The starting design was a nanobody that sat across the strands of its target, a DUF736 domain-containing protein, with CDR1 reaching a neighbouring loop. All structures and changes in binding described here were computed, and none was confirmed by measurement.

Target: MADLINFIRFNDNGTLAGNIAALDFDFDITGEELNSTNPKAPVYRLYGVSPRGRKIEVGGIWRQTNQSGEEYLQLTAATPSRAFRANLGKFPGQDDDDLMTVIPWS

Starting nanobody: EVQLVESGGGVVQPGGSLRLSCAASPFTLSDDAAYWYRQAAGIERELIASIDNKVGGVYVDSVKGRFTISRDNSENTMYLQMNSLRAEDTGLYYCATAIVDDKTLERVWGQGTLVTVSS

Numbering is sequential along each chain and follows no antibody scheme. In CDR1, Phe27 and Asp31 lay against the target loop from Ser36 to Asn38, Asp32 paired with target Arg45, and Tyr35 hydrogen-bonded to target Glu57. Lys54 in CDR2 formed a salt bridge with target Glu32. CDR3 covered the strands: Ile99 made backbone hydrogen bonds to target Arg45 and Glu57, Asp102 lay against target Trp62, Leu105 covered an alanine-rich patch, and Arg107 paired with target Glu57. Each variant was made from the incumbent, the best design so far, and compared with it.

The first edit, D32S, replaced the CDR1 aspartate that rested on target Leu34 and formed the salt bridge with target Arg45. Predicted affinity was far lower. The variant could not be placed reliably on the target, plausibly because a short, neutral serine cannot stand in for a charged partner of arginine.

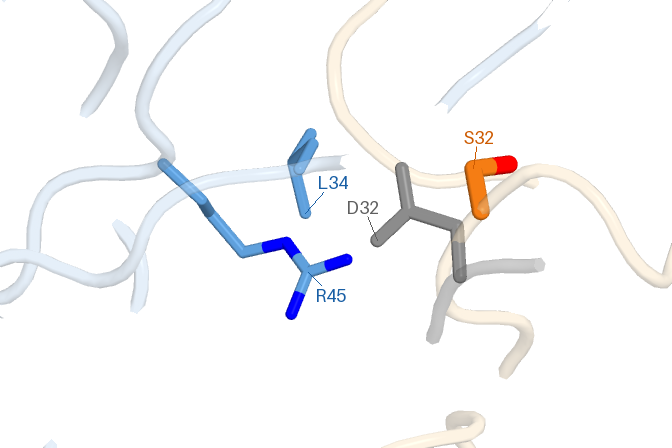
D32S beside target Leu34 and Arg45, with the old side chain in gray, the new one in orange and target residues in blue. These views use one predicted model apiece and draw its polar contacts as dashes; the text follows the consensus of the predictions, so the two can differ.

D32N put an amide in place of the same carboxylate next to target Leu34 and Arg45. The modelled interaction got much weaker, and no dependable binding mode emerged. Asparagine nearly matches aspartate in shape, which suggested that the charge was what mattered.

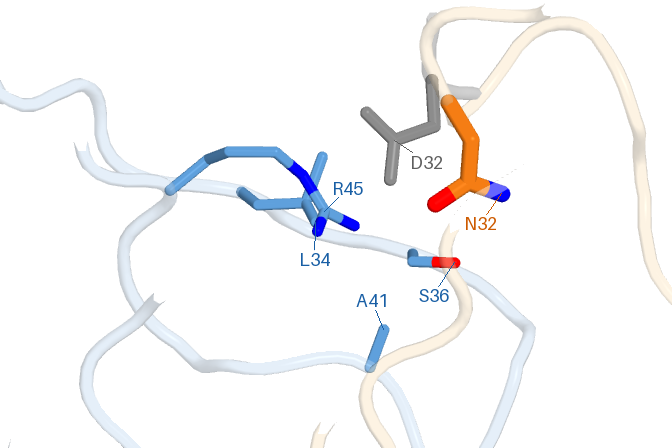
D32N laid onto the earlier design's pose, with target Leu34, Ser36, Ala41 and Arg45.

D102S and K103Q came together in CDR3. Asp102 had touched target Trp62 and hydrogen-bonded to target Gln64, with backbone bonds to target Gln74 and Thr76, while Lys103 only grazed target Thr76 and Arg85. The pair was expected to enhance affinity, and both edits were carried forward. Ser102 kept the aspartate's contacts, and Gln103 added a hydrogen bond to target Gln74 and a backbone bond to target Arg85, although binder Leu105 lost touch with target Ala83. The new bonds may explain the gain, but neither edit was tested alone.

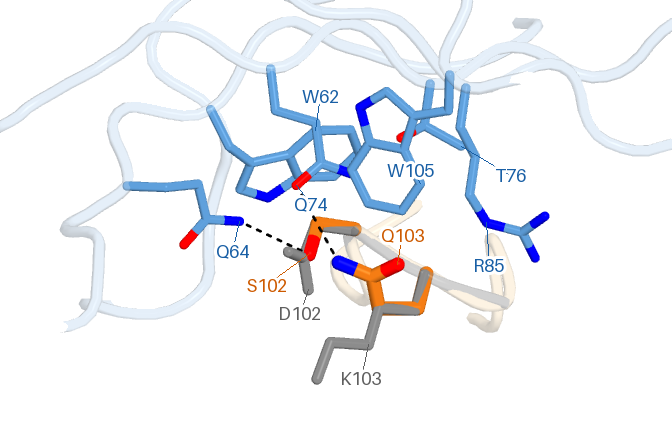
D102S and K103Q among target Trp62, Gln64, Gln74, Thr76 and Arg85.

D32S was then applied to this incumbent, where Asp32 still met target Leu34 and Arg45. It was predicted to be strongly deleterious. The binder's position again became uncertain, so the revised CDR3 apparently could not make up for the missing salt bridge.

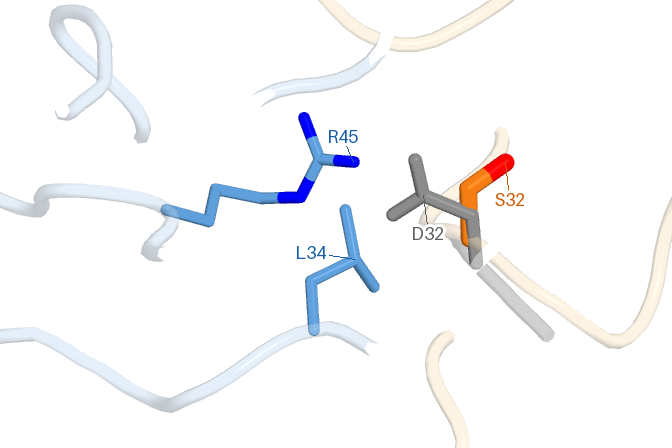
D32S with target Leu34 and Arg45.

T28Q changed a CDR1 threonine whose backbone hydrogen-bonded to target Thr37. Predicted affinity was higher, and the variant became the incumbent. Gln28 made the same backbone bond, and binder Leu105 regained its contact with target Ala83. The local contacts did not explain the improvement.

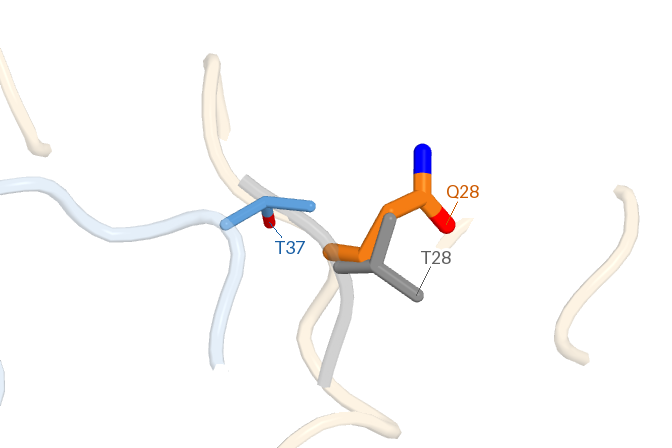
T28Q next to target Thr37.

L105I altered the CDR3 leucine lying over target Thr76, Ala77, Ala78 and Ala83. This was expected to reduce affinity sharply, and it left no trustworthy model of the complex. Isoleucine is similarly hydrophobic but branches closer to the backbone, so this patch of small side chains probably selects for shape.

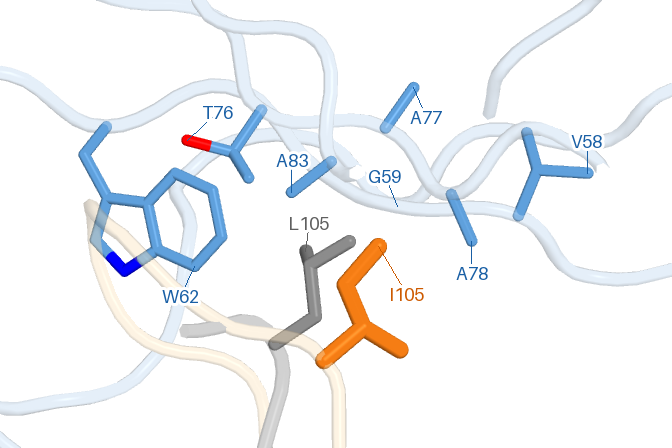
L105I with target residues including Trp62, Thr76, Ala77, Ala78 and Ala83.

D32V placed a branched hydrophobic residue where the aspartate met target Leu34 and Arg45. Predicted affinity fell steeply, with no reliable placement of the binder. Valine might suit a neighbouring leucine, but it presumably left the arginine without a partner.

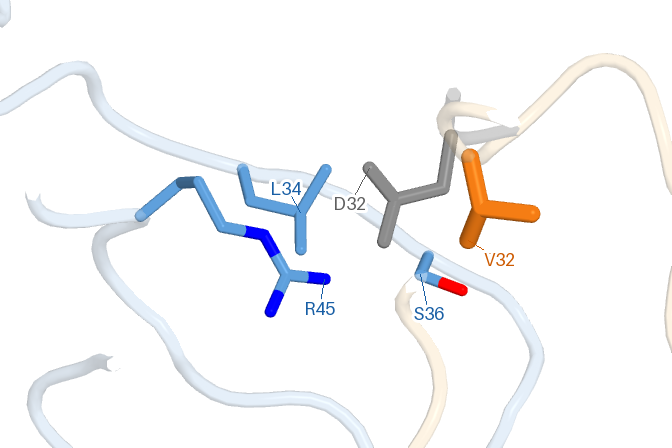
D32V laid onto the earlier design's pose, near target Leu34, Ser36 and Arg45.

The next variant combined D31Q in CDR1 with R107K in CDR3. Asp31 had lain against target Ser36 and Thr37, hydrogen-bonding to the latter's backbone and side chain, and Arg107 had paired with target Glu57. The modelled interaction became far weaker. Gln31 preserved the loop contacts, whereas Lys107 hardly reached Glu57. Elsewhere, binder Ala98 gained contact with target Arg45, and binder Leu105 lost target Ala83. The broken salt bridge seemed the likelier cause, since lysine lacks arginine's reach and forked head, but the edits were not separated.

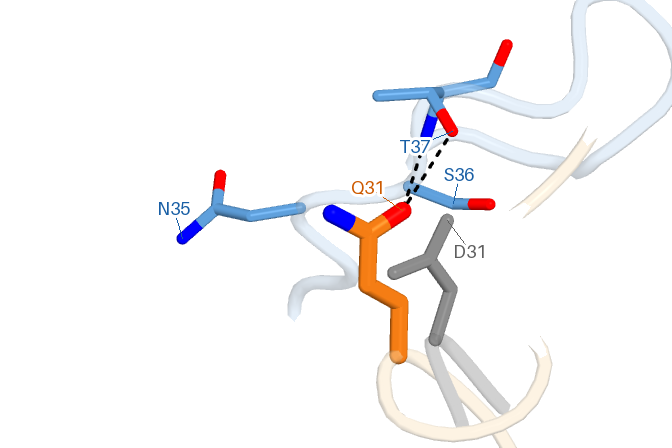
D31Q against target Asn35, Ser36 and Thr37.

F27L exchanged the CDR1 ring resting on target Asn38 for an aliphatic side chain. The edit was predicted to be deleterious. Leu27 still touched Asn38, but binder Gln28 lost its backbone bond to target Thr37, suggesting that the ring helped position this stretch of CDR1.

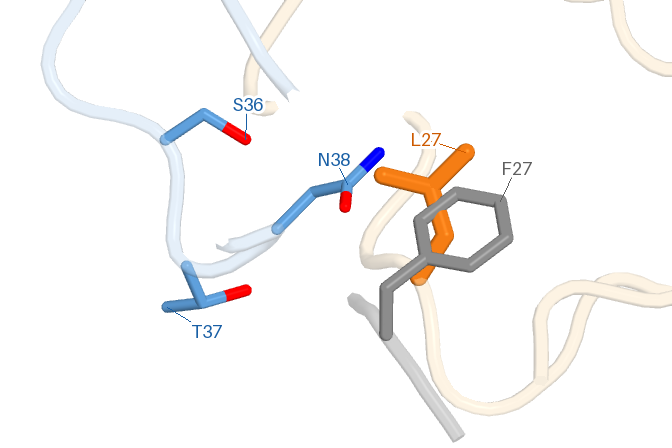
F27L beside target Ser36, Thr37 and Asn38.

D31Y and A98K replaced the aspartate at target Ser36 and Thr37 and a CDR3 alanine that only brushed target Arg45 and Glu57. Together they were expected to reduce affinity greatly. No clear binding arrangement remained. A lysine near the target arginine could bring crowding and repulsion, though the bulky tyrosine may also have contributed.

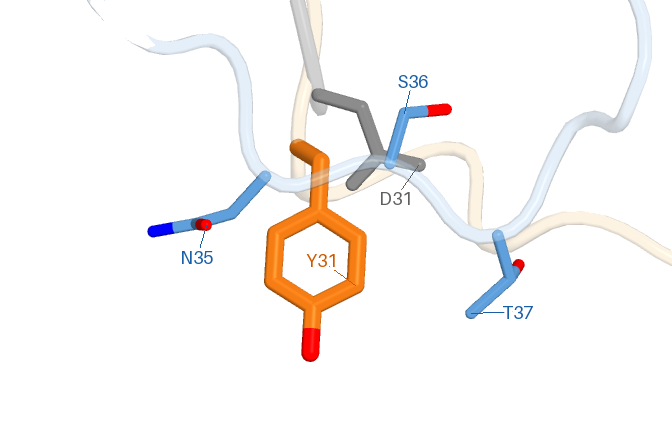
D31Y with target Asn35, Ser36 and Thr37.

R107Y put an aromatic residue in place of the arginine paired with target Glu57. Predicted affinity was much lower, and the complex could not be modelled with confidence. Along with the earlier lysine variant, this suggested that the position needs a positive charge that actually reaches the glutamate.

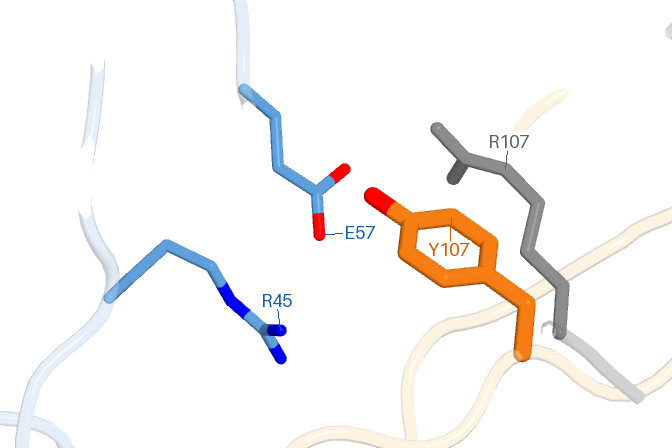
R107Y laid onto the earlier design's pose, with target Arg45 and Glu57.

D31K and A98D reversed the charge facing target Ser36 and Thr37 and added an acid where alanine had skimmed target Arg45 and Glu57. The combination was predicted to be highly deleterious, leaving the binder without a well-defined position. Variants with either charge at binder position 98 had now fared badly, perhaps for lack of room, but both also carried an edit at position 31.

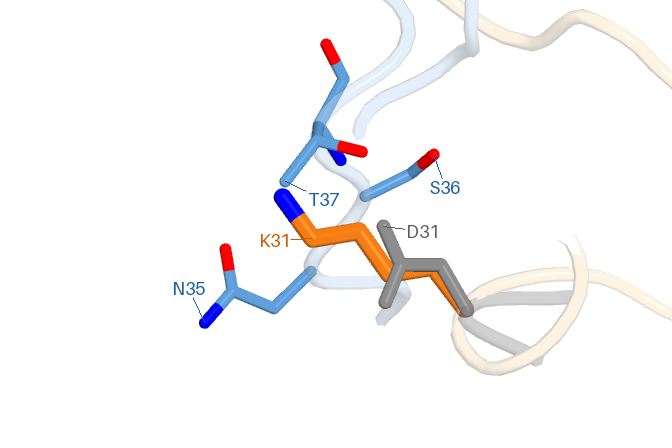
D31K laid onto the earlier design's pose, by target Asn35, Ser36 and Thr37.

D32L substituted a larger hydrophobic side chain for the aspartate contacting target Leu34 and Arg45. The modelled interaction weakened greatly, and its geometry was too uncertain to interpret. Any extra nonpolar contact apparently could not replace the charge pair.

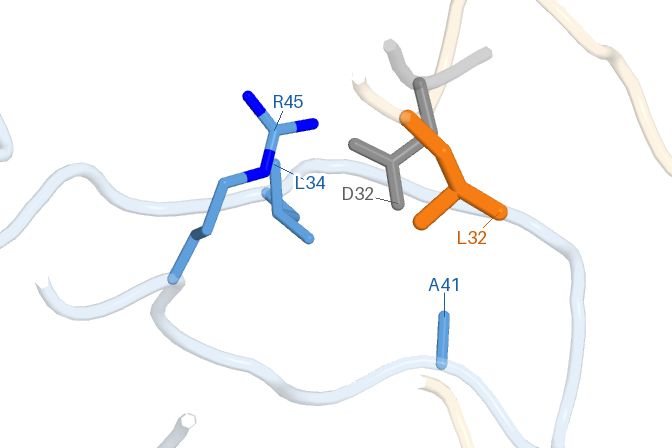
D32L near target Leu34, Ala41 and Arg45.

D101N neutralized a CDR3 aspartate in only marginal contact with target Trp62. Predicted affinity was lower. Asn101 remained just as peripheral, while binder Lys54 lost its packing against target Glu32. Nothing at the edited site accounted for the result.

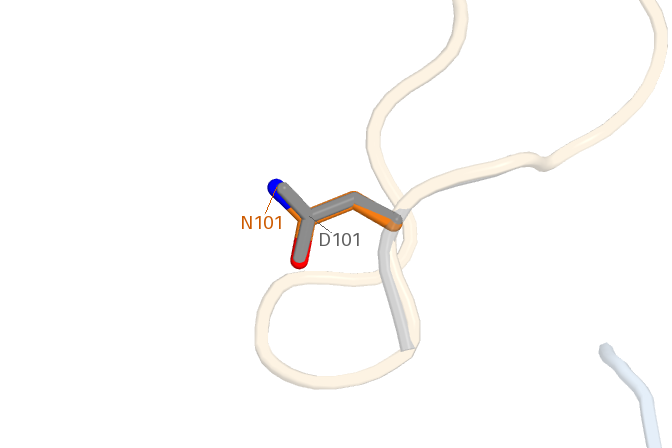
D101N, with no target residue close enough to be drawn.

F27Y and D32G were made together in CDR1, adding a hydroxyl to the ring on target Asn38 and removing the side chain that met target Leu34 and Arg45. A large reduction in affinity was expected, and no convincing complex was obtained. Losing Asp32 could have been sufficient, so the tyrosine's own effect remained unknown.

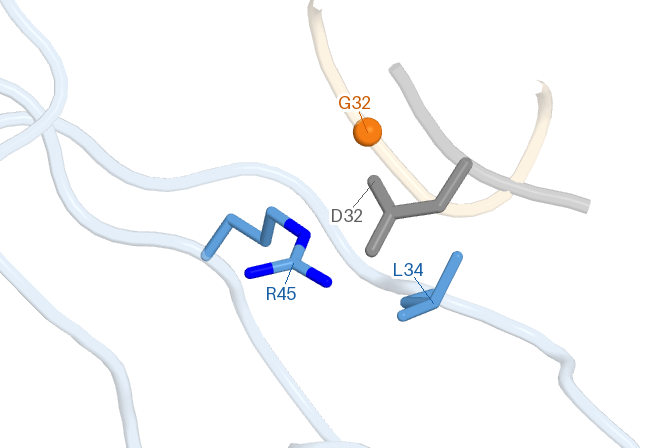
D32G beside target Leu34 and Arg45.

L105Y introduced a ring where leucine covered target Thr76, Ala77, Ala78 and Ala83. The modelled interaction got weaker. Of that patch, Tyr105 retained only Ala83, and binder Ile99 lost contact with target Trp62. Binder Ala98 now touched target Glu57, while in the binder's framework Asp61 paired with target Arg52 and Lys64 approached the like-charged target Arg54. These scattered changes suggested that the nanobody shifted to accommodate a ring that fitted less well than leucine.

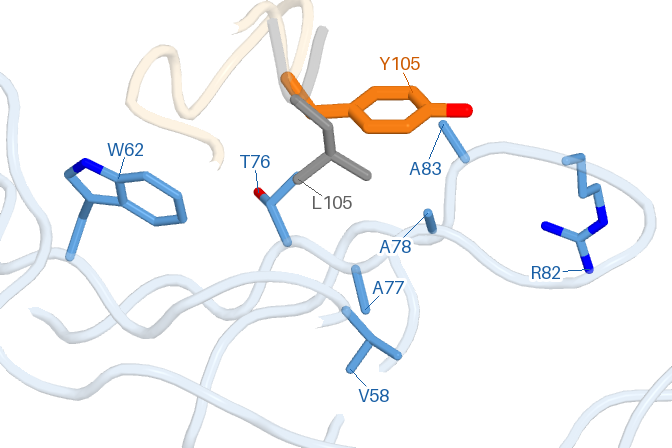
L105Y with target residues including Trp62, Thr76, Ala77, Ala78 and Ala83.

D52L changed a CDR2 aspartate that had no consistent contact with the target. Predicted affinity was far higher, and the edit was carried forward. Leu52 settled against target Tyr47 and Lys55, binder Asn53 gained a hydrogen bond to target Glu32, and binder Phe27 extended its contacts to target Thr37 and Pro39. Binder Asp31 gave up its contact with target Ser36 and its hydrogen bonds to target Thr37. The gain probably came from replacing an unpaired charge with a nonpolar surface suited to the tyrosine ring and the lysine's hydrocarbon stem.

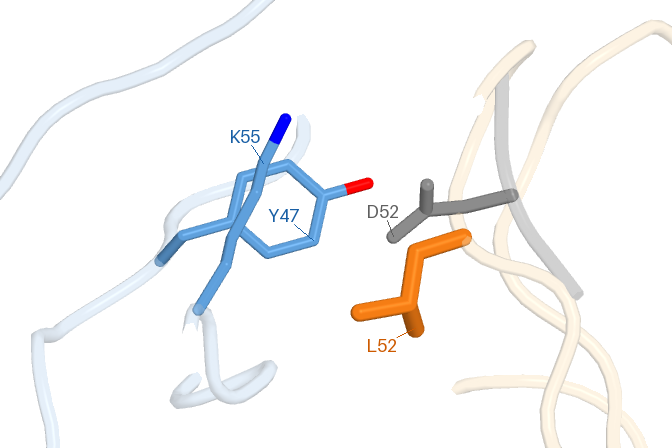
D52L with target Tyr47 and Lys55, the old binder laid onto the new pose.

D32L and R107K were combined on this incumbent, changing the aspartate at target Leu34 and Arg45 and the arginine paired with target Glu57. They were predicted to be severely deleterious, and the binder's placement became unreliable. The added CDR2 packing apparently could not offset edits at both salt bridges.

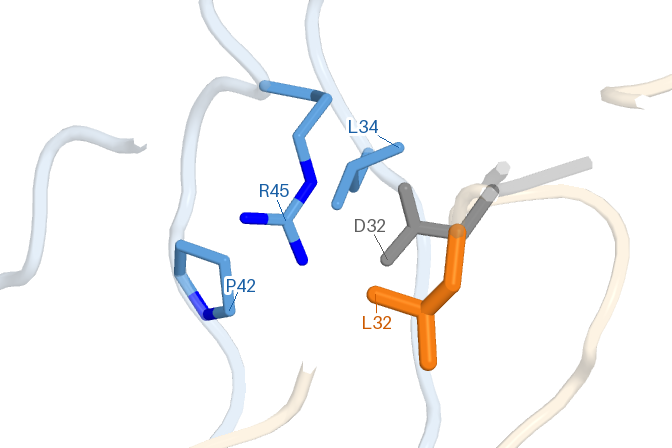
D32L laid onto the earlier design's pose, with target Leu34, Pro42 and Arg45.

The best design of the series therefore carried T28Q, D52L, D102S and K103Q. Its interface was modelled with confidence, and its predicted affinity was far higher than that of the start.

Final nanobody: EVQLVESGGGVVQPGGSLRLSCAASPFQLSDDAAYWYRQAAGIERELIASILNKVGGVYVDSVKGRFTISRDNSENTMYLQMNSLRAEDTGLYYCATAIVDSQTLERVWGQGTLVTVSS

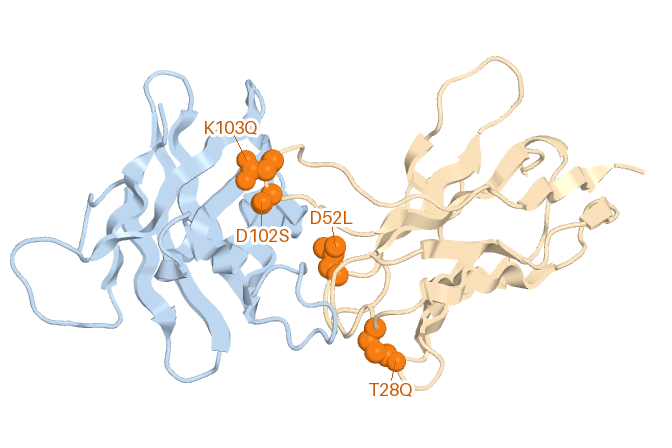
The whole final complex, with the target in pale blue, the binder in pale orange and side chains that differ from the start as orange spheres.

Against this target, the predictions favored a binder that combined charge pairs with well-fitted hydrophobic contacts. The charge pairs were binder Asp32 with target Arg45, and binder Arg107 with target Glu57. Leucine was preferred at binder position 52, against target Tyr47 and Lys55, and at position 105, over the alanine-rich patch. Phe27 and Gln28 suited the target loop, and Ser102 with Gln103 was favored as a pair near target Gln74. Binder Tyr35 and Ile99 held central contacts but were never varied. The predictions argued against neutral replacements for Asp32, isoleucine or tyrosine at 105, tyrosine at 107, leucine at 27 and asparagine at 101. Lysine at 107 and charged residues at 98 also looked unfavorable, though that evidence came only from combined edits.